# Side chains at the interface of a minibinder and a Spirochaetota M1 aminopeptidase

The starting design is a 65-residue, three-helix minibinder, modelled against a peptidase M1 membrane alanine aminopeptidase domain-containing protein from Spirochaetota. The target sequence may cover just one domain.

Target: MEKINSILSGIDILISYRKNENVISQKLLGYAEEIIEYYNKTLGFYPYKKLLINPGFKSSFGGYPDRKDKIYLHGVNMFEVKPIEYWKWILSHEIAHIYFGFCIC

Starting binder: DPMREFFELLRRLEEPYDRGDDRAYRRVLRDTIRFAAKMDGYSRAEADAAFEAVLARVERARRRR

Predicted structure:
């Protein structure tokens, strides 16, 4: 499992990914930055010091906040089957749960 | 699409935030959190508790700016 990170306004955004997923994981990191910037613009805070984004193992597509500052992205061959814009929507929803507490769709 | 409606509610926060209209901002924030809670199967009481917690954080952040 490989990792990439970015520091955005003191927030450490970390993505864990499989070796062959480096290019798409870099795009997801950029989306996570955009999403947090948008929520910070309208809410004015982020509740933790980190955002952890990990690959899930379930066959159904979707994201799950694990609690506090962690998100799993699930789906069989997830980045190859769904367009990257789908994953931007999933991230937006899961990051909203980080702000509003643990809400499961 | 409930995600589209959720983002439309979030977008409505921008104008009252920018003009400093605290009453309008609180109303939109409450509606946004109530919609998210309903979408996820949480009660109105749970939504209102989340709203108070989020609003307290919003207000603390504003005082620091």
């Amino acid at each position: 499992m490989e990792k990439i990170n970015s520091i955005l306004s003191g927030i450490d955004i970390l993505i864990s990914y499989r070796k062959n997923e480096n290019v798409i994981s870099q795009k997801l990191l950029g989306y996570a930055e955009e999403i947090i910037e948008y929520y910070n613009k309208t809410l004015g805070f982020y509740p933790y010091k980190k955002l952890l984004i990990n690959p899930g193992f379930k066959s159904s597509f979707g994201g799950y906040p694990d609690r506090k500052d962690k998100i799993y992205l699930h789906g069989v061959n997830m980045f190859e089957v769904k367009p990257i814009e789908y994953w931007k929507w999933i991230l937006s929803h899961e990051i909203a749960h980080i702000y509003f507490g643990f809400c499961i769709c | 699409d409930p995600m589209r409606e959720f983002f439309e509610l979030l977008r409505r926060l921008e104008e009252p935030y920018d003009r400093g209209d605290d009453r309008a901002y609180r109303r939109v924030l409450r509606d946004t959190i109530r919609f998210a809670a309903k979408m996820d199967g949480y009660s109105r009481a749970e939504a209102d508790a989340a709203f108070e917690a989020v609003l307290a954080r919003v207000e603390r952040a504003r005082r620091r700016r």

All structures and effects here come from computation and interface scoring, not from experiment.

Binder helix 1 lays Met3, Phe6, Phe7 and Leu10 across a largely aromatic target surface that includes Tyr38, Tyr39, His93 and Phe100. From helix 2, Tyr25 hydrogen-bonds to the backbone of target Thr42, and Ile33 meets target Phe100. Helix 3 rests against target Leu43, Phe45 and Pro47.

Each variant is built on the best design so far, called the template, and all replacements are in the binder.

## Helix 1 and its neighbours

The variant p.Phe7Gln + p.Leu29Met is far inferior to the starting design by the score. In the template, binder Phe7 lies against target Tyr39 and Ser92, while binder Leu29 only grazes target Leu43. The variant cannot be placed reliably, so its contacts are unknown. Trading an aromatic ring for a polar amide plausibly costs hydrophobic contact, although Met29 may contribute.

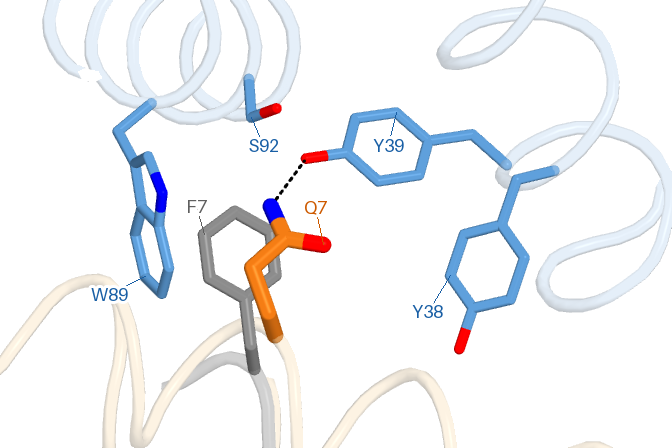
The p.Phe7Gln site, with the old side chain in gray, the new one in orange, and target Tyr38, Tyr39, Trp89 and Ser92 in blue. Throughout, dashed lines are the polar contacts of just the one model drawn; the text counts only contacts that most of the models share.

With p.Phe7Leu + p.Arg57Phe, the result is a much poorer predicted binder, again with an uncertain position on the target. Leucine keeps binder position 7 hydrophobic but lacks the flat ring. On helix 3, a rigid phenyl group replaces the flexible arginine that lay along target Phe45 and Pro47. Either could spoil the fit.

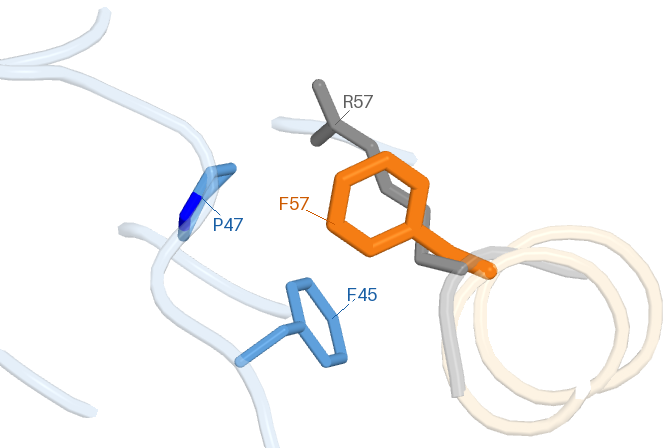
The p.Arg57Phe site beside target Phe45 and Pro47.

Combining p.Leu13Phe + p.Leu29Thr is predicted to be severely damaging. Binder Leu13 sits against target Thr42, where a ring may be too bulky. Threonine at 29 is more polar and less helix-friendly than leucine, so it could weaken the bundle itself. No dependable binding mode emerges to test either idea.

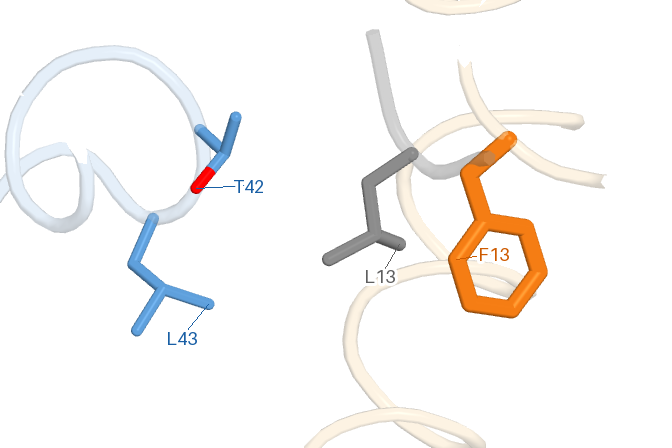
The p.Leu13Phe site, overlaid on the template's pose, with target Thr42 and Leu43.

## Helix 2 and the binder's C-terminal end

By the score, p.Ile33Leu + p.Arg65Glu is inferior. Binder Ile33 leans on target Phe100, and the terminal Arg65 just brushes target Gly44. Leucine has the same volume with a different branch point, and glutamate reverses the terminal charge. The variant's placement is uncertain, so shape and charge cannot be separated.

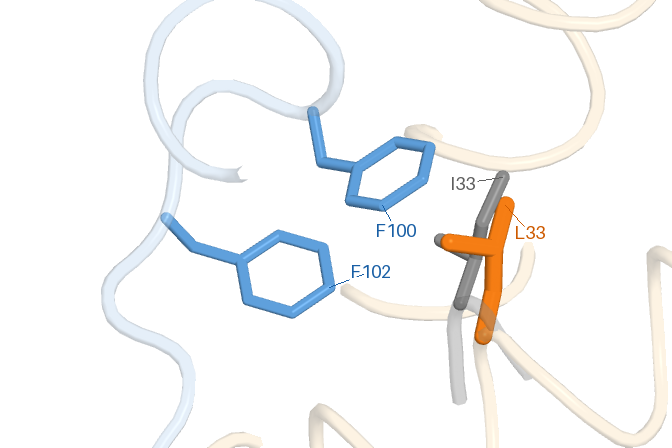
The p.Ile33Leu site next to target Phe100 and Phe102.

The pair p.Tyr17Trp + p.Tyr25Met is predicted to be tolerated, ranking about level with the template, which stays. Binder Tyr17 only skims target Lys41 and Thr42, whereas the larger tryptophan reaches target Leu43. Met25 gives up the hydrogen bond to the target's Thr42 backbone and finds no lasting partner, and binder Arg11 loses its backbone hydrogen bond to target Tyr38. The new hydrophobic contact may offset these losses, or the bonds may be worth little.

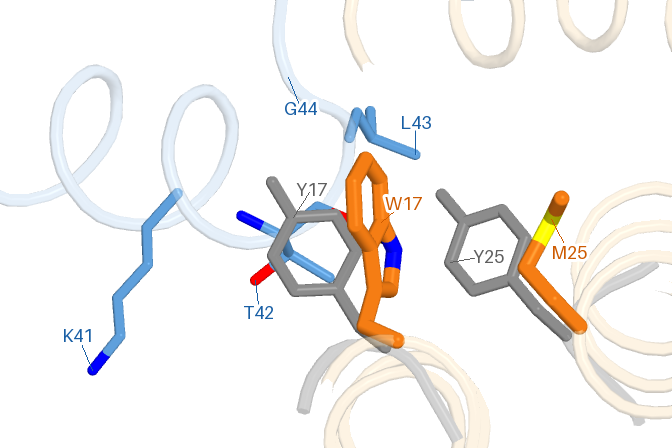
The p.Tyr17Trp and p.Tyr25Met sites with target Lys41, Thr42, Leu43 and Gly44.

A far poorer predicted binder comes from p.Ile33Val + p.Ala61Pro, which has no trustworthy pose. Valine shortens the side chain facing target Phe100. Binder Ala61 is only lightly in touch with target Gly44 and Phe45, but proline lacks the amide hydrogen a helix needs and could distort the end of helix 3.

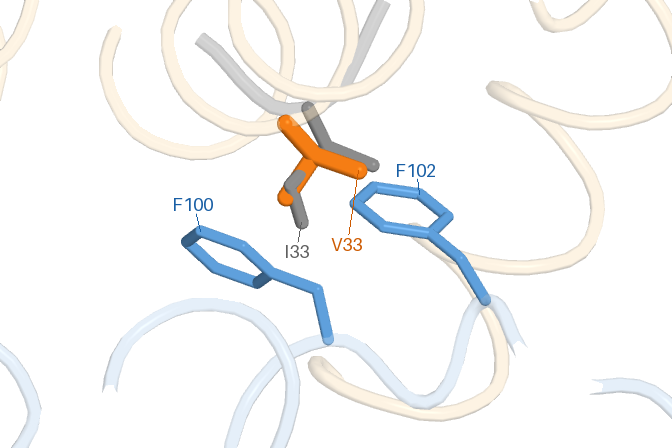
The p.Ile33Val site near target Phe100 and Phe102.

The variant p.Asp40Ser + p.Arg65Lys is inferior by the score. Binder Asp40 lies against target Cys103, Ile104 and Cys105, while the smaller serine hydrogen-bonds to the backbone of the first two. Lys65 loses the faint contact with target Gly44, and binder Phe6 picks up target Ile104. The new hydrogen bonds bring no net gain, perhaps because aspartate's size or charge suits this spot better.

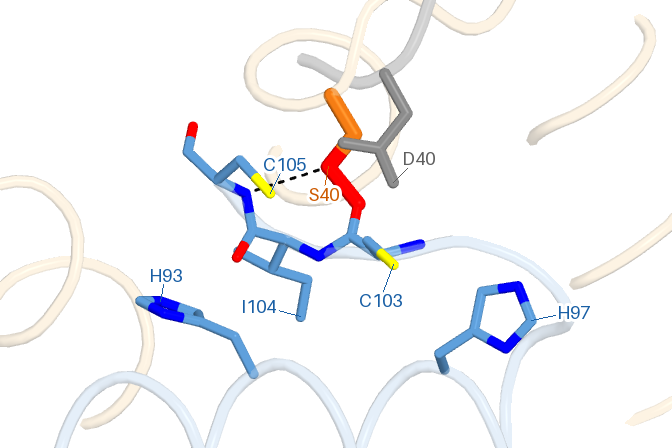
The p.Asp40Ser site with target His93, His97, Cys103, Ile104 and Cys105.

## Around the target's Tyr39 and Thr42

Introducing p.Leu10Gln + p.Leu29Lys is predicted to be highly damaging, and the complex no longer models convincingly. Binder Leu10 covers target Tyr38 and Tyr39, rings that should suit a hydrocarbon better than an amide. Lysine also puts a charge at binder position 29, near the nonpolar target Leu43.

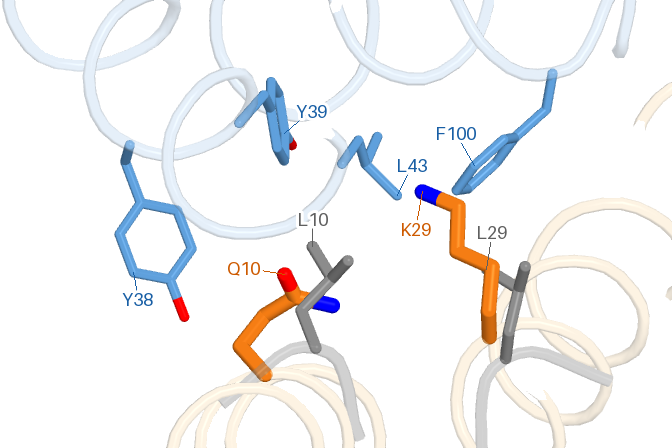
The p.Leu10Gln and p.Leu29Lys sites, overlaid on the template's pose, with target Tyr38, Tyr39, Leu43 and Phe100.

The combination p.Phe6Tyr + p.Tyr25Phe is far superior by the score and becomes the template. It adds a hydroxyl to one ring and removes one from another. Binder Phe6 touched target Ala96 and Phe100, whereas Tyr6 hydrogen-bonds to target Tyr39 and nestles against Ser92, His93 and Ala96. Binder Phe25 rests on target Thr42 instead of hydrogen-bonding to its backbone.

Elsewhere, binder Asp1, Met3 and Arg4 gain contacts with target Tyr86, Ile90 and Trp89, respectively, while binder Val54 and Val58 leave target Phe45. This suggests that the whole bundle settles differently, though the pair alone cannot show which replacement drives it.

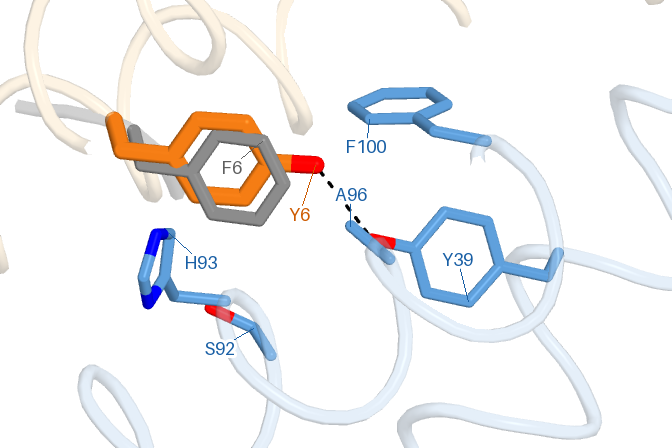
The p.Phe6Tyr site, with the old binder overlaid on the new pose, beside target Tyr39, Ser92, His93, Ala96 and Phe100.

On this template, p.Tyr6Phe + p.Arg65Gln gives a better predicted binder and is carried forward, together with Phe25. The restored Phe6 loses the hydrogen bond to target Tyr39, keeps Ser92, His93 and Ala96, and regains Phe100. Binder Ile33 and Ala36 also gain contact with target Phe102. Neither arginine nor glutamine at 65 engages the target consistently.

The Tyr6 hydroxyl is therefore not needed for the improvement. By inference, Phe25 is the likelier source of the earlier gain, although it is never tested alone.

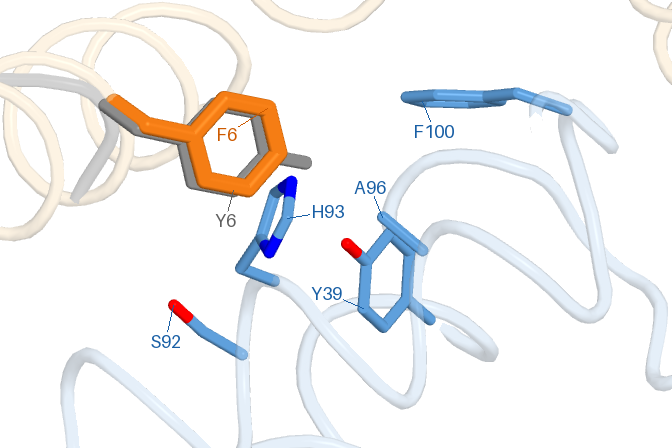
The p.Tyr6Phe site among target Tyr39, Ser92, His93, Ala96 and Phe100.

## The target's Phe100 and Tyr38 patches

The replacements p.Ala36Val + p.Glu46Arg are predicted to be damaging. Binder Ala36 fits against target Phe100 and Phe102, and valine keeps both while adding His93. Binder Glu46 only grazed target Phe102, whereas Arg46 hydrogen-bonds to the backbone of target Gly101. However, binder Phe6 loses target Phe100, and binder Arg11 and Leu13 lose contacts with target Tyr38. The extra bulk at 36 may nudge helix 1 out of place.

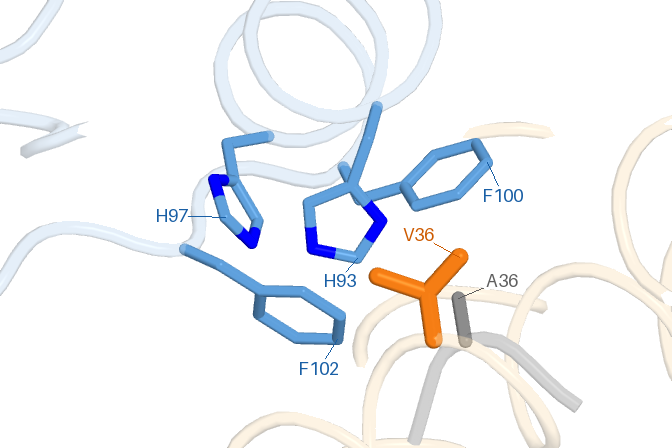
The p.Ala36Val site with target His93, His97, Phe100 and Phe102.

For p.Leu10Arg + p.Tyr17His, the score is far inferior. Both positions keep their partners: binder residue 10 still lies on target Tyr38 and Tyr39, with a backbone hydrogen bond to Tyr38, and residue 17 still meets target Lys41 and Thr42. Binder Phe6 loses target Ser92 and Phe100, and Phe7 loses target Lys88, despite gains by binder Met3 and Val54 at target Trp89 and Phe45. A partly buried charge at 10 may disturb the neighbouring phenylalanines.

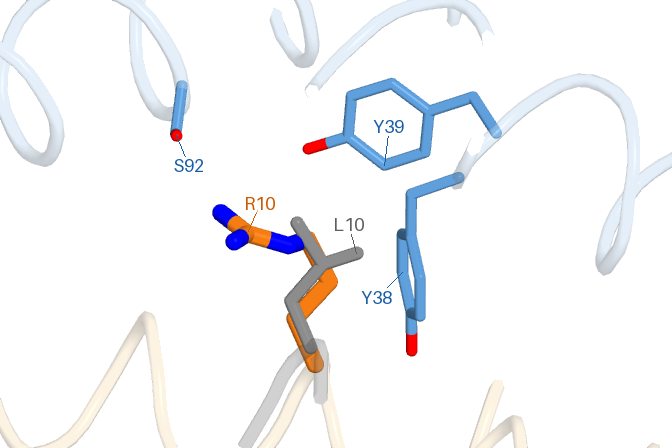
The p.Leu10Arg site against target Tyr38, Tyr39 and Ser92.

The variant p.Pro2Asp + p.Leu10Arg is also a much poorer predicted binder, this time without a credible pose. Binder Pro2 has no persistent contact with the target to lose. Arginine at 10 has now fared badly with two different partners, which makes it the likelier cause.

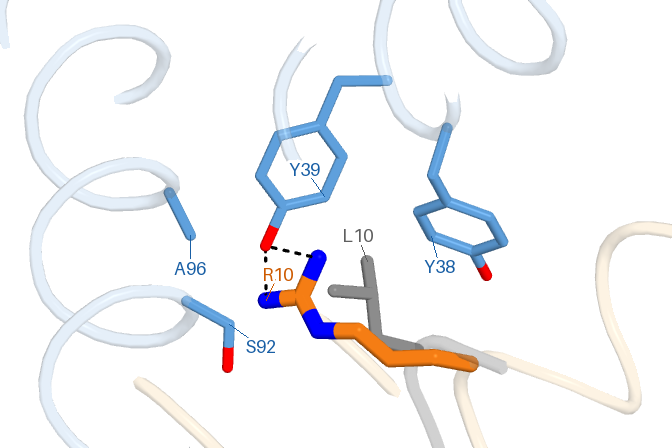
The p.Leu10Arg site with target Tyr38, Tyr39, Ser92 and Ala96.

Making p.Phe6Ile + p.Asp18Gln is predicted to be strongly damaging. Of the target residues that binder Phe6 spans, isoleucine keeps only His93, losing Ser92, Ala96 and Phe100. Neutral Gln18 gives up the salt bridge from binder Asp18 to target Lys41. Binder Leu10 also trades target Tyr38 for Phe100, and binder Phe7 trades target Lys88 for Tyr39. Helix 1 appears to slip when it loses both a broad ring and a charge pair.

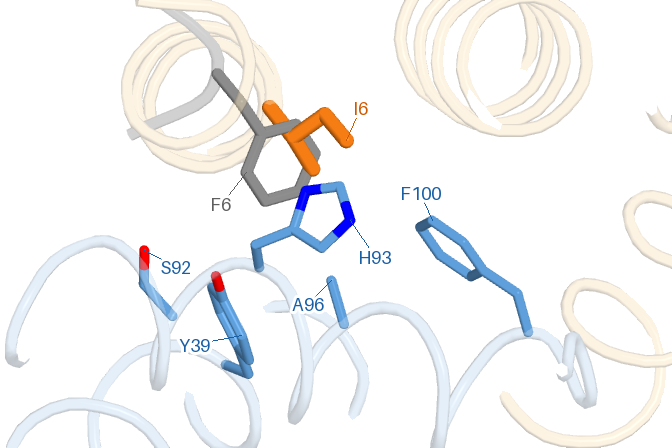
The p.Phe6Ile site with target Tyr39, Ser92, His93, Ala96 and Phe100.

## The target's Phe102 and Trp89 regions

By the score, p.Ala37Ile + p.Val54Met is greatly inferior. Binder Ala37 contacts target Phe102, and binder Val54 contacts target Phe100. Both replacements stay hydrophobic but add volume, so crowding is a reasonable guess, though the variant's pose is too uncertain to confirm it.

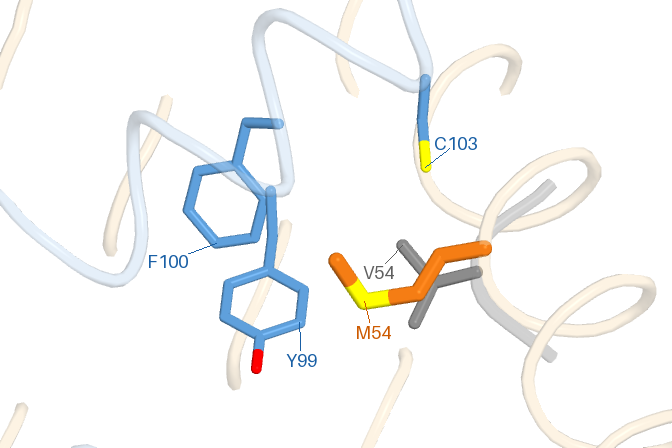
The p.Val54Met site beside target Tyr99, Phe100 and Cys103.

A much poorer predicted binder results from p.Phe7Val + p.Leu29Ser, for which no reliable complex is obtained. In this template, binder Phe7 lies against target Lys88 and Trp89, which the short valine probably reaches less well. Serine removes most of the hydrophobic bulk from binder position 29, near target Leu43, and may loosen the fold.

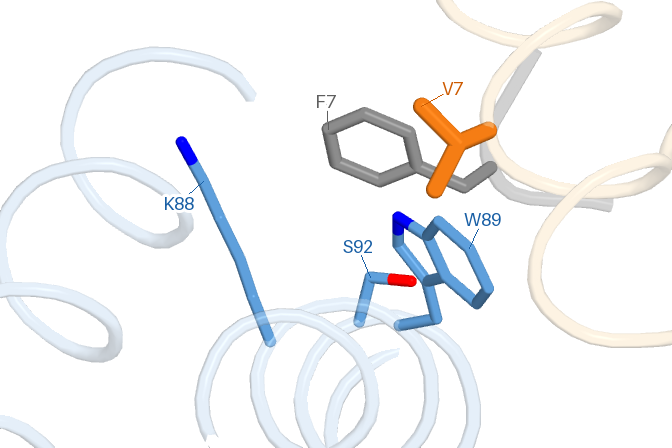
The p.Phe7Val site, overlaid on the template's pose, with target Lys88, Trp89 and Ser92.

The pair p.Tyr17Phe + p.Ala36Val is predicted to be very damaging. Binder Phe17 stays against target Lys41 and Thr42 but cannot make tyrosine's hydrogen bond to the Lys41 backbone. Binder Val36 keeps target Phe100 and Phe102, yet binder Phe6 again loses Phe100, and binder Leu10 and Arg11 lose contacts with target Tyr38. Both Val36 variants show this kind of loss along helix 1, which supports the idea of crowding. The missing hydroxyl may add to the cost.

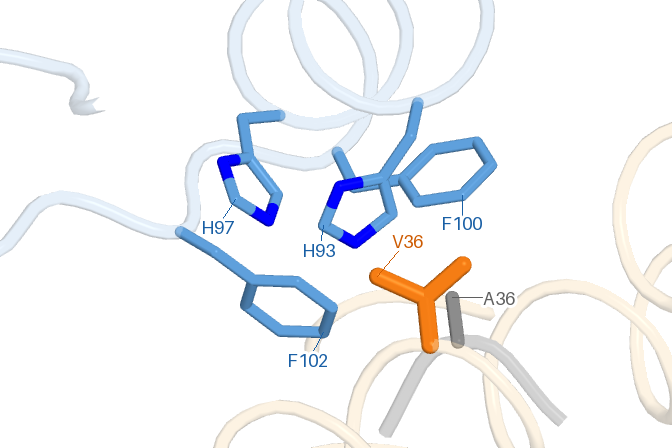
The p.Ala36Val site beside target His93, His97, Phe100 and Phe102.

## What this target wants from a binder

The best design differs from the start only by p.Tyr25Phe + p.Arg65Gln. It is far superior by the score, and its interface is predicted with confidence.

Best binder: DPMREFFELLRRLEEPYDRGDDRAFRRVLRDTIRFAAKMDGYSRAEADAAFEAVLARVERARRRQ

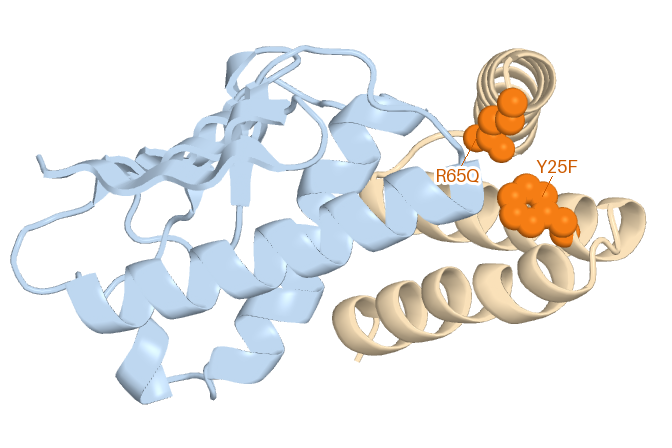
The whole complex, with the target in pale blue, the binder in pale orange, and side chains that differ from the start as orange spheres.

Because the replacements come in pairs, preferences at individual positions are inferences. The predictions favor an aromatic and hydrophobic face on binder helix 1. That means Phe6 across target Ser92, His93, Ala96 and Phe100, Phe7 against target Lys88 and Trp89, and Leu10 over target Tyr38 and Tyr39. Tyrosine also serves at 6, but variants with nonaromatic residues at 6 or 7, or polar ones at 10, all fare badly.

Further along, they favor binder Leu13 and Phe25 against target Thr42, with binder Tyr17 and Asp18 offering a hydrogen bond and a salt bridge to target Lys41. Around target Phe100 and Phe102, they favor a close fit from binder Ile33, Ala36, Ala37 and Val54. Binder Asp40 is worth keeping, since it hydrogen-bonds to target His93 and His97 in the best model. So is Leu29, although it is only ever replaced alongside a helix 1 interface residue.

The predictions argue against extra bulk near the target's two phenylalanines, charge at binder position 10, and proline in helix 3. They also give little reason to chase new hydrogen bonds at the expense of the aromatic contacts along helix 1.